# Variants of a nanobody designed against the toxin RelE

The starting design is a 121-residue nanobody (VHH) modelled against RelE, an addiction module toxin from Actinomycetes. It sits across a largely hydrophobic helical surface and a neighbouring strand. All structures and outcomes here are computed from predicted interfaces rather than measured.

Target sequence: MSWDVQFAPAAIRGLDRLPPRVVAAVVEFVTVTLPGNPYRMSKPLQGDLEGYYSARRGDYRVLFSLDEDRRVLLVGRIAHRADVYRPR

Starting design: EVQLLESGGGLVQPGGSLRLSCAASGFTVGSNWMSWVRQAPGKGPEWVSGISAGRGNTYYADSVKGRFTISRDNSKNTLYLQMNSLRAEDTAVYYCARLNEDISTSLSGYRGQGTLVTVSS

Computed backbone of the complex, before any changes:
């Protein structure tokens, strides 16, 4: 059984800001590829972002968290690698 | 209550066409990022196409680009997928999905029962 993917509002806004040429690839990655093996396809983050993971699709990054008990993959941010880790 | 009801599937020969519909209630299709996802028997889910909230920009997986067209009719609160030049590998159950915190694109998160498309000679 795969992970149930959910999107925070900031992640949806991130999709809308992507260049059109990359949207399909990023959406497919986040909704299909990443939930198939989220631990293998990501790295855990440290510091202020401890408890979150980062996955890569080209120059873009997907920040997410995992709830093992509910089997939920919550996508928190989608942005260019230069922007995705900035404090909010 | 949020509900999604897919329809329009059926048996079609290779090269044929079908139009799928997704009637939505409990939310406004035009105000949400919407997707079509499919799942072939014994395989994992595959994202097929999406349409953005508001402006309605459309996006397609490489496997269907040029053959499928996503659209919506906000007056009927309905999402569509026009499928042309169908191939055997398009055989799957097709689901519509809302990409937000209330709807998952995983198999366990689909809201409707889906609609079966079978492409066979």
């Amino acid at each position: 059984m795969s992970w149930d993917v959910q999107f925070a509002p900031a992640a949806i806004r991130g999709l809308d800001r992507l260049p059109p040429r990359v949207v399909a690839a990023v959406v497919e990655f986040v909704t299909v590829t990443l939930p198939g093996n989220p631990y293998r396809m990501s790295k855990p983050l440290q510091g202020d972002l401890e408890g979150y993971y980062s996955a890569r699709r080209g120059d873009y990054r997907v920040l997410f968290s995992l709830d093992e008990d509910r089997r939920v993959l919550l996508v928190g941010r989608i942005a260019h690698r230069a922007d995705v880790y900035r404090p909010r | 209550e949020v509900q999604l009801l897919e329809s329009g599937g059926g048996l079609v020969q290779p090269g044929g066409s079908l139009r799928l519909s997704c009637a939505a209630s409990g939310f406004t299709v035009g105000s949400n990022w919407m997707s079509w996802v499919r799942q072939a028997p014994g395989k994992g889910p595959e994202w097929v196409s999406g349409i953005s909230a508001g402006r309605g920009n459309t996006y397609y997986a490489d496997s269907v680009k040029g053959r499928f067209t996503i659209s919506r009719d906000n007056s009927k609160n309905t999402l569509y997928l026009q499928m042309n030049s169908l191939r055997a590998e398009d055989t799957a159950v097709y689901y519509c999905a809302r990409l937000n915190e209330d709807i998952s694109t995983s198999l366990s998160g689909y809201r409707g029962q889906g609609t079966l498309v079978t492409v066979s000679s």

Numbering runs sequentially along each chain, not by an antibody scheme. Binder W33 in CDR1 rests against target L15, V23 and V27 and forms a hydrogen bond to target D16. Binder W47 in the framework covers target A24, V27 and E28. Binder Y59 in CDR2 meets target V23, and binder L99 in CDR3 lies against target F7 and I12.

All swaps are in the binder. Each mutant is compared with the parent sequence, meaning the best design up to that point.

## 1. Y59F/S104T

Y59F/S104T is predicted to be a worse binder. In the parent sequence, binder Y59 leans on target V23, while S104 in CDR3 has no stable contact. The swaps remove a hydroxyl and add a methyl group, yet the mutant cannot be placed reliably on the target. The contacts do not explain why such small changes matter, and neither is kept.

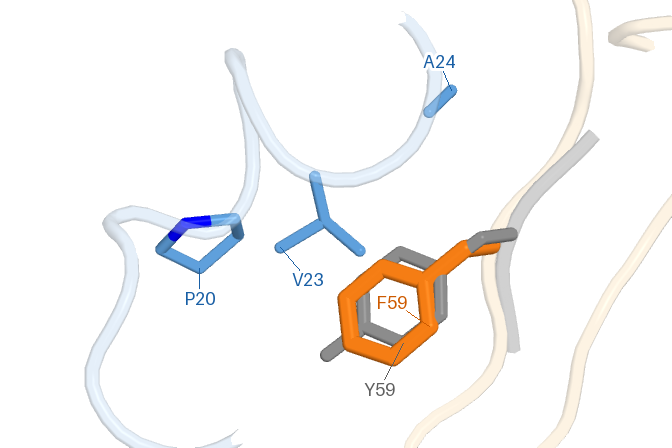
Y59F beside target P20, V23 and A24, with the old side chain in gray, the new one in orange and target residues in blue. Only one of the repeated predictions is pictured each time, with dashes for its possible hydrogen bonds; the text counts only contacts that most of the models share.

## 2. N100V/T105I

Next is N100V/T105I, which hurts predicted binding. Binder N100 only grazes target Q6, F7 and I12, and binder T105 has no consistent partner. Both CDR3 positions become hydrophobic, but no dependable binding arrangement emerges. Branching next to the backbone at position 100 may disturb the loop, though the two swaps cannot be separated. The parent sequence stays.

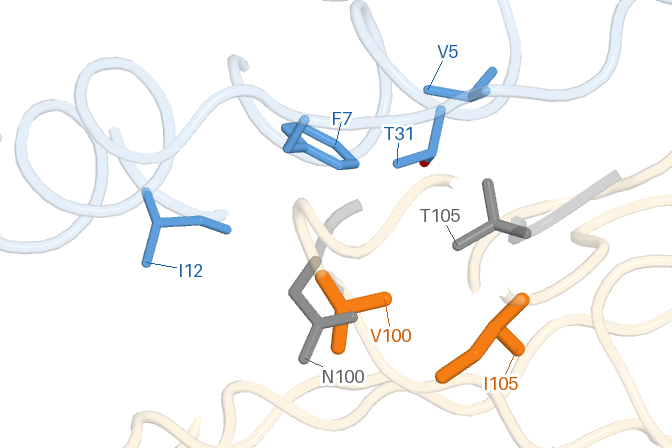
N100V/T105I, shown with target V5, F7, I12 and T31.

## 3. L99K/S106L

With L99K/S106L, binding is expected to fall far below that of the parent sequence. Binder L99 normally lies against target F7 and I12, while S106, also in CDR3, brushes target D4. The mutant's position on the target is uncertain. A plausible cause is that lysine brings a charge to a nonpolar patch, where shedding its water is costly. Both swaps are dropped.

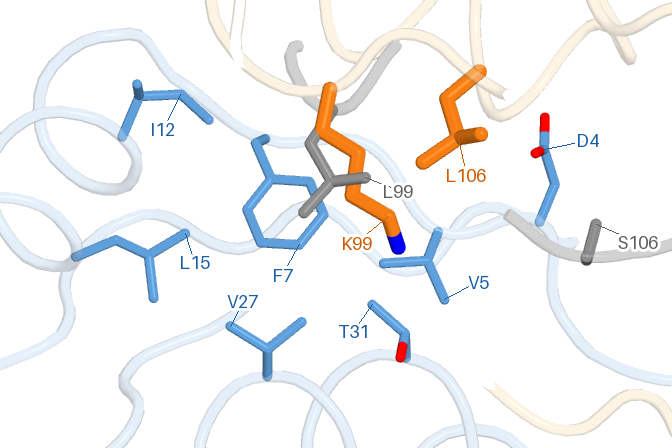
L99K/S106L laid onto the parent sequence's pose, with target D4, F7, I12, L15 and V27.

## 4. S104D/S108D

The S104D/S108D mutant is a weaker predicted binder than the parent sequence. Of these CDR3 serines, S104 makes no lasting contact and S108 only skims target D4. The mutant has no trustworthy placement. Added negative charge near the target's acidic D4 could be repulsive, or the aspartates could reshape the loop. Neither is retained.

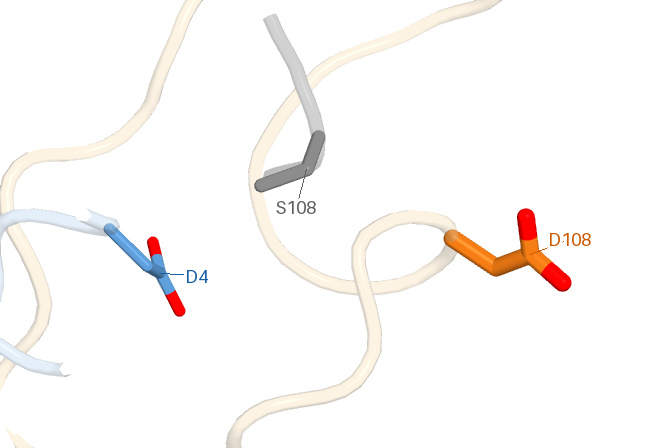
S108D overlaid on the parent sequence's pose, next to target D4.

## 5. S52G/L99V

S52G/L99V is expected to weaken the complex greatly. Binder S52 in CDR2 lightly touches target D16, and binder L99 reaches target F7 and I12. After the swaps, the interface cannot be defined with confidence. Valine is hydrophobic but shorter than leucine, so it may fall short of this patch, while glycine may loosen CDR2. The parent sequence is unchanged.

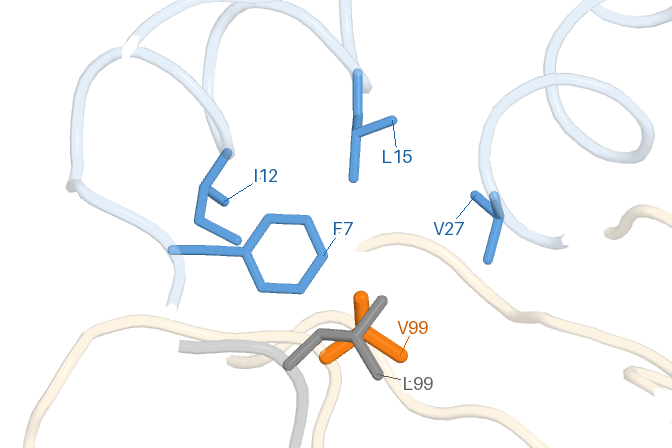
L99V among target F7, I12, L15 and V27.

## 6. N100Y/T105H

For N100Y/T105H, predicted binding moves downward. The swaps put rings at binder position 100, which had glancing contact with target Q6, F7 and I12, and at position 105, which had no steady partner. No reliable pose results. Both valine and tyrosine at binder position 100 now appear in losing mutants, which may reflect a preference for asparagine, but T105 changes each time too. The starting design remains the parent sequence.

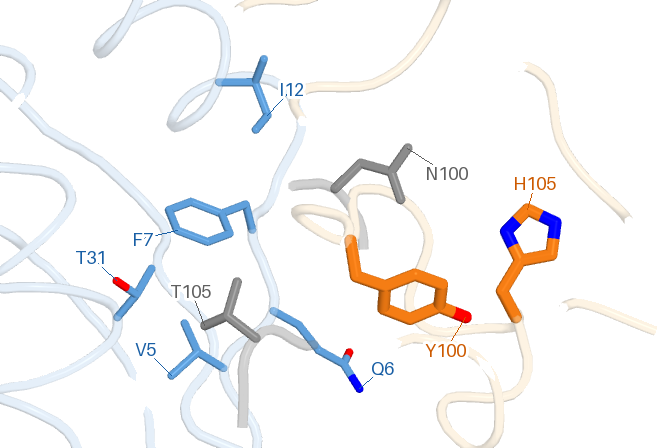
N100Y/T105H, shown with target V5, Q6, F7, I12 and T31.

## 7. L99F/E101A

L99F/E101A is predicted to be a far better binder. Where leucine met target F7 and I12, binder F99 spans target F7, L15, V27 and T31 and makes a backbone-to-backbone hydrogen bond with F7. Binder E101 only grazed target F7, A8 and P9, whereas A101 sits against F7 and forms its own backbone hydrogen bond with it. Binder W33 also gains contact with target I12.

The larger ring seems to fill the hydrophobic space between strand and helices, and the small, uncharged alanine may let CDR3 draw close enough to pair with the strand. This mutant alone cannot divide the credit. Both swaps enter the parent sequence.

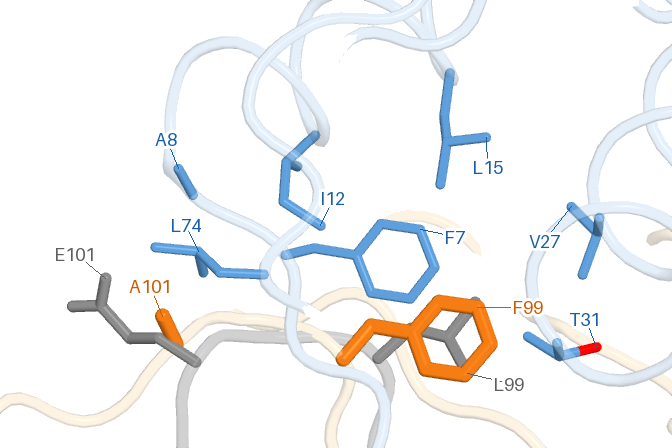
L99F/E101A with target F7, A8, I12, L15, V27 and T31.

## 8. W33M/Y110H

Turning to W33M/Y110H, predicted binding suffers badly. Binder W33 had covered target I12, L15 and V23 while hydrogen bonding to D16, and Y110 in CDR3 had brushed target V5. The mutant has no well-defined placement. Methionine offers neither tryptophan's broad face nor its ring NH, which is a likely cost, although the histidine may contribute. The swaps are discarded.

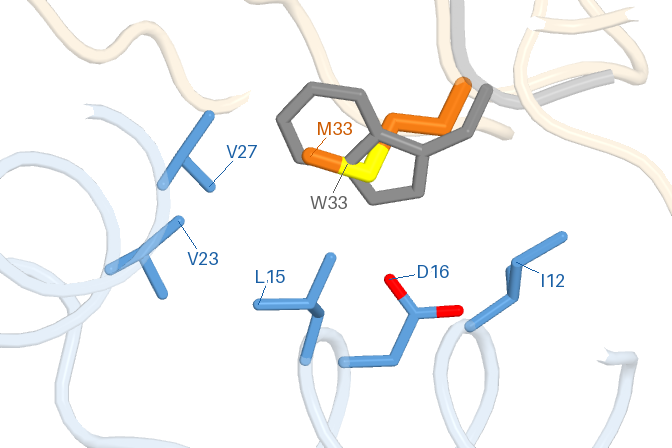
W33M facing target I12, L15, D16, V23 and V27.

## 9. Y59F/Y110A

With Y59F/Y110A, binding is expected to drop sharply relative to the parent sequence. Binder F59 keeps tyrosine's contact with target V23, while binder A110 loses the faint contact with target V5. So small a change in contacts does not account for the size of the loss. Binder Y110 may support the shape of CDR3, or position 59 may need a polar group on its ring. Both tyrosines stay.

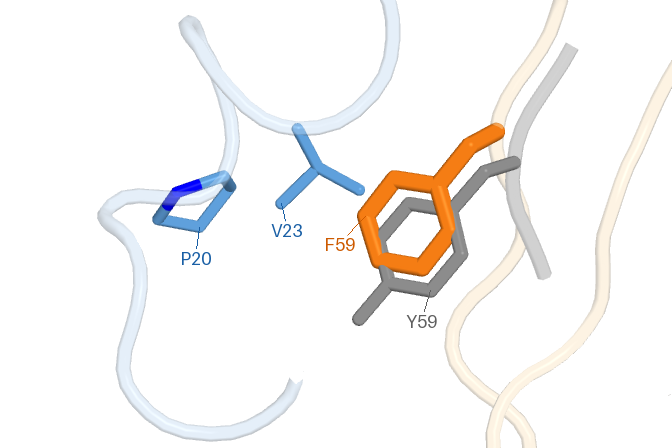
Y59F next to target P20 and V23.

## 10. Y59R/A101G

The Y59R/A101G mutant is modelled as a much weaker binder than the parent sequence. It alters binder Y59, which lies on target V23, and binder A101, which touches and hydrogen bonds to target F7. Its own contacts are too uncertain to describe. Glycine can still make backbone hydrogen bonds, but its flexibility may unsettle the pairing, and charged arginine may be a poor cover for valine. Neither swap goes forward.

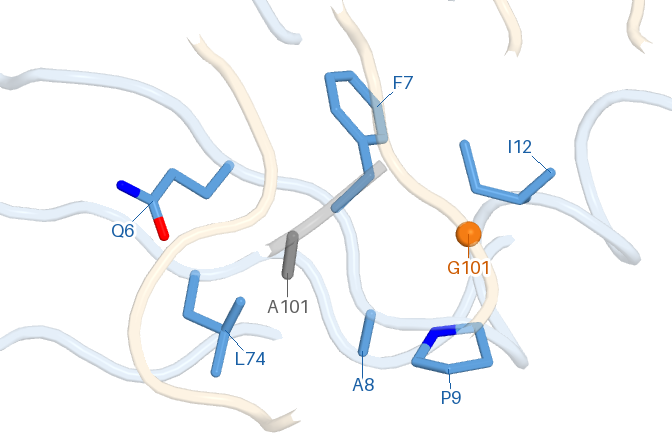
A101G laid onto the parent sequence's pose, near target Q6, F7, A8 and P9.

## 11. Y59A/T105E

Y59A/T105E is expected to weaken the complex substantially. In the parent sequence, binder Y59 meets target V23 and binder T105 just reaches target R70. Glutamate could in principle pair with that arginine, but there is no reliable pose to support this. Removing the ring at position 59 may leave the target's V23 uncovered. The parent sequence holds.

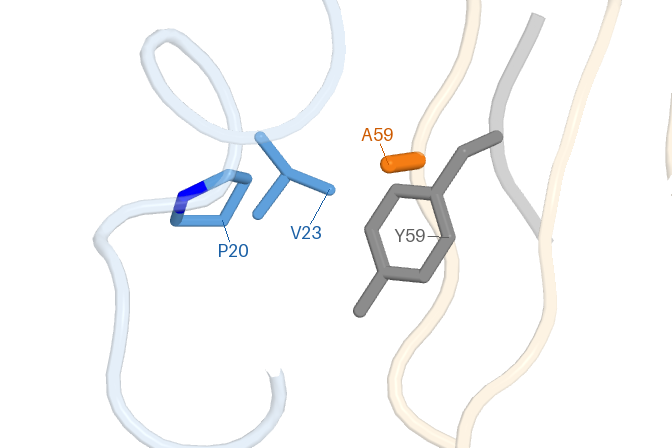
Y59A beside target P20 and V23.

## 12. W33R/Y59G

For W33R/Y59G, predicted binding heads steeply downward. The two binder rings had together covered target I12, L15 and V23, with W33 also bonding to target D16. Without them, the nanobody finds no convincing position. Arginine might suit the aspartate, but it probably cannot replace the hydrophobic surface, and glycine has no side chain to offer. Both swaps are set aside.

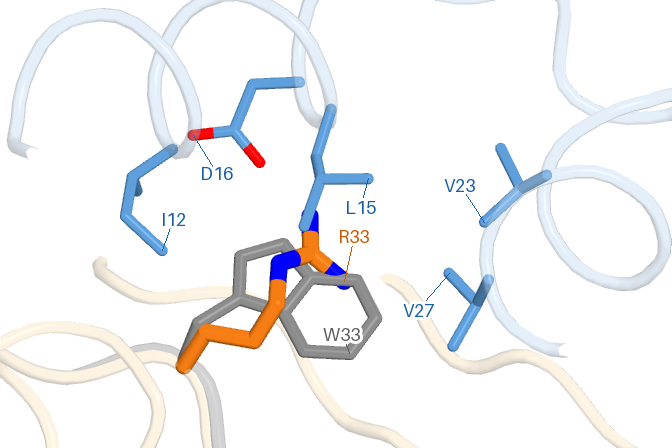
W33R overlaid on the parent sequence's pose, with target I12, L15, D16, V23 and V27.

## 13. Y59H/L107Y

Y59H/L107Y is predicted to be a better binder. Binder H59 preserves the contact with target V23 using a smaller ring that is still polar. In CDR3, L107 only skimmed target D4, Q6 and V72, whereas Y107 settles against target Q6, R70 and V72. Firmer contact with this strand and loop surface is a reasonable explanation, although neither swap is tested alone. Both join the parent sequence.

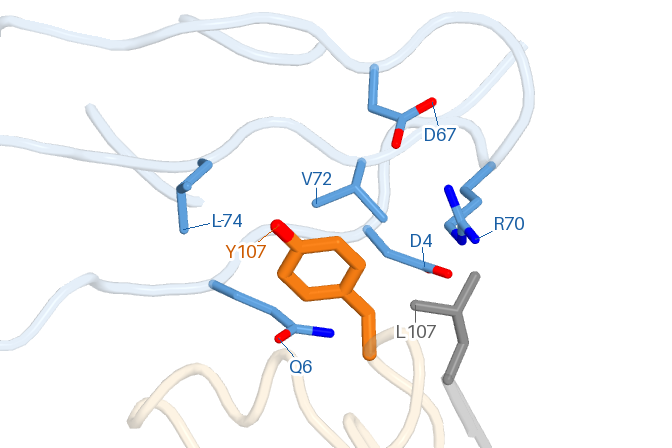
L107Y with target D4, Q6, R70 and V72.

## 14. S31D/Y107P

Next comes S31D/Y107P, which helps predicted binding. Binder position 31 in CDR1 has no stable target contact as either serine or aspartate. Binder P107 stays against target R70 and V72 but gives up tyrosine's contact with target Q6, so the contacts alone do not explain the gain. Proline restricts the backbone and may hold CDR3 in a suitable shape, while the aspartate could act through longer-range electrostatics. This mutant becomes the parent sequence.

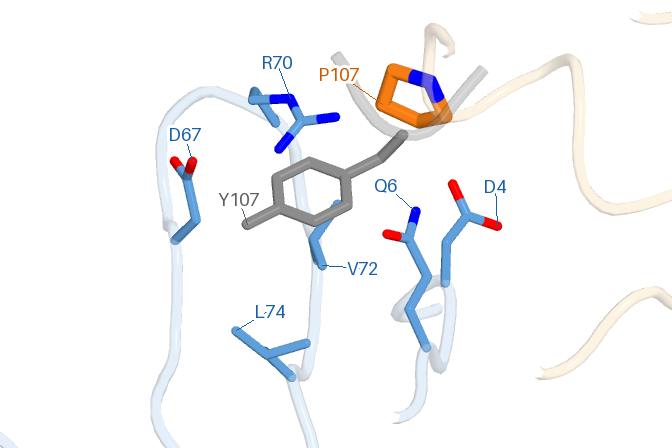
Y107P with target D4, Q6, R70 and V72.

## 15. N32Q/F99L

With N32Q/F99L, binding is expected to decrease greatly from that of the parent sequence. Binder position 32 in CDR1 has no steady partner before or after. Binder L99 still touches target F7 but loses the backbone hydrogen bond and the reach to target L15, V27 and T31. Binder P107 also loses contact with target R70. The missing phenyl ring is the likelier cause, and neither swap is kept.

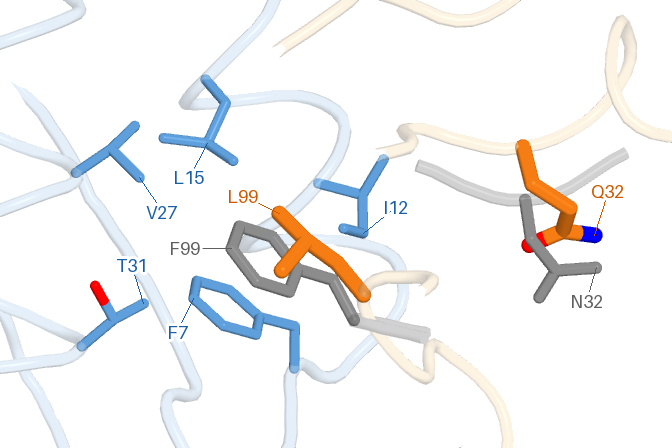
N32Q/F99L, shown with target F7, I12, L15, V27 and T31.

## 16. F99L/P107L

The F99L/P107L mutant is a far weaker predicted binder than the parent sequence. Binder L107 retains proline's contacts with target R70 and V72. Binder L99 keeps both its contact and its backbone hydrogen bond with target F7, but again misses target L15, V27 and T31. This suggests that the hydrogen bond cannot make up for the lost reach to the helices, although losing proline's rigidity may also matter. The parent sequence is retained.

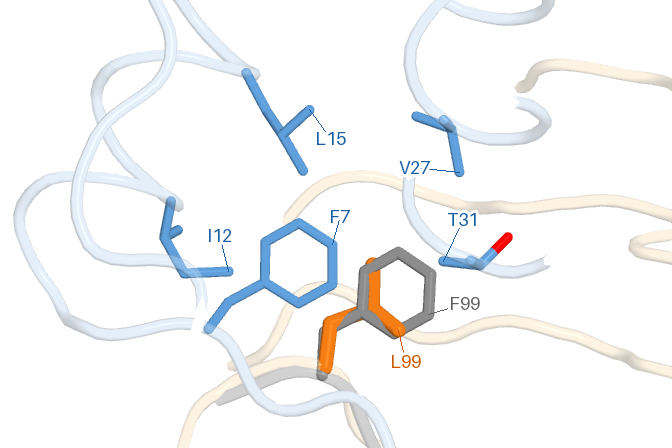
F99L among target F7, I12, L15, V27 and T31.

## The best design and what RelE wants from a binder

The best design overall is mutant 14, which carries S31D/Y59H/L99F/E101A/L107P relative to the start. It is predicted to bind far better than the starting design, and its interface is modelled with confidence.

Final sequence: EVQLLESGGGLVQPGGSLRLSCAASGFTVGDNWMSWVRQAPGKGPEWVSGISAGRGNTHYADSVKGRFTISRDNSKNTLYLQMNSLRAEDTAVYYCARFNADISTSPSGYRGQGTLVTVSS

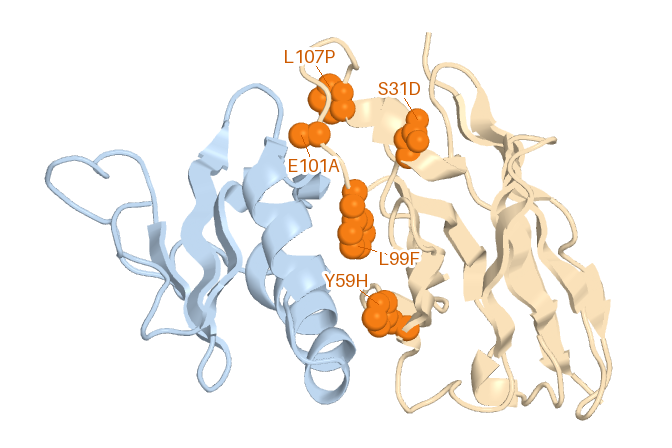
The whole final complex, with the target in pale blue, the binder in pale orange and side chains that differ from the start as orange spheres.

The predictions favor large aromatic side chains over the target's hydrophobic helices. Binder F99 bridges target F7, L15, V27 and T31. Binder W33 covers target I12 and L15 while hydrogen bonding to D16. Binder W47, which is never varied, lies on target A24 and V27. At binder position 59, the favored designs have a polar ring, histidine or tyrosine, against target V23.

Along the target's strands, the predictions favor a close-fitting CDR3. Binder F99 and the small A101 pair their backbones with target F7, and binder N100 rests on target I12. Binder P107 sits against target R70 and V72, while binder Y110 touches and hydrogen bonds to target Q6.

Because every mutant carries two swaps, the evidence on what to avoid is indirect. The predictions disfavor binders with a smaller or charged residue at 99, no tryptophan at 33, no ring at 59, glycine at 101, a replacement for Y110, or aspartates at 104 and 108 together.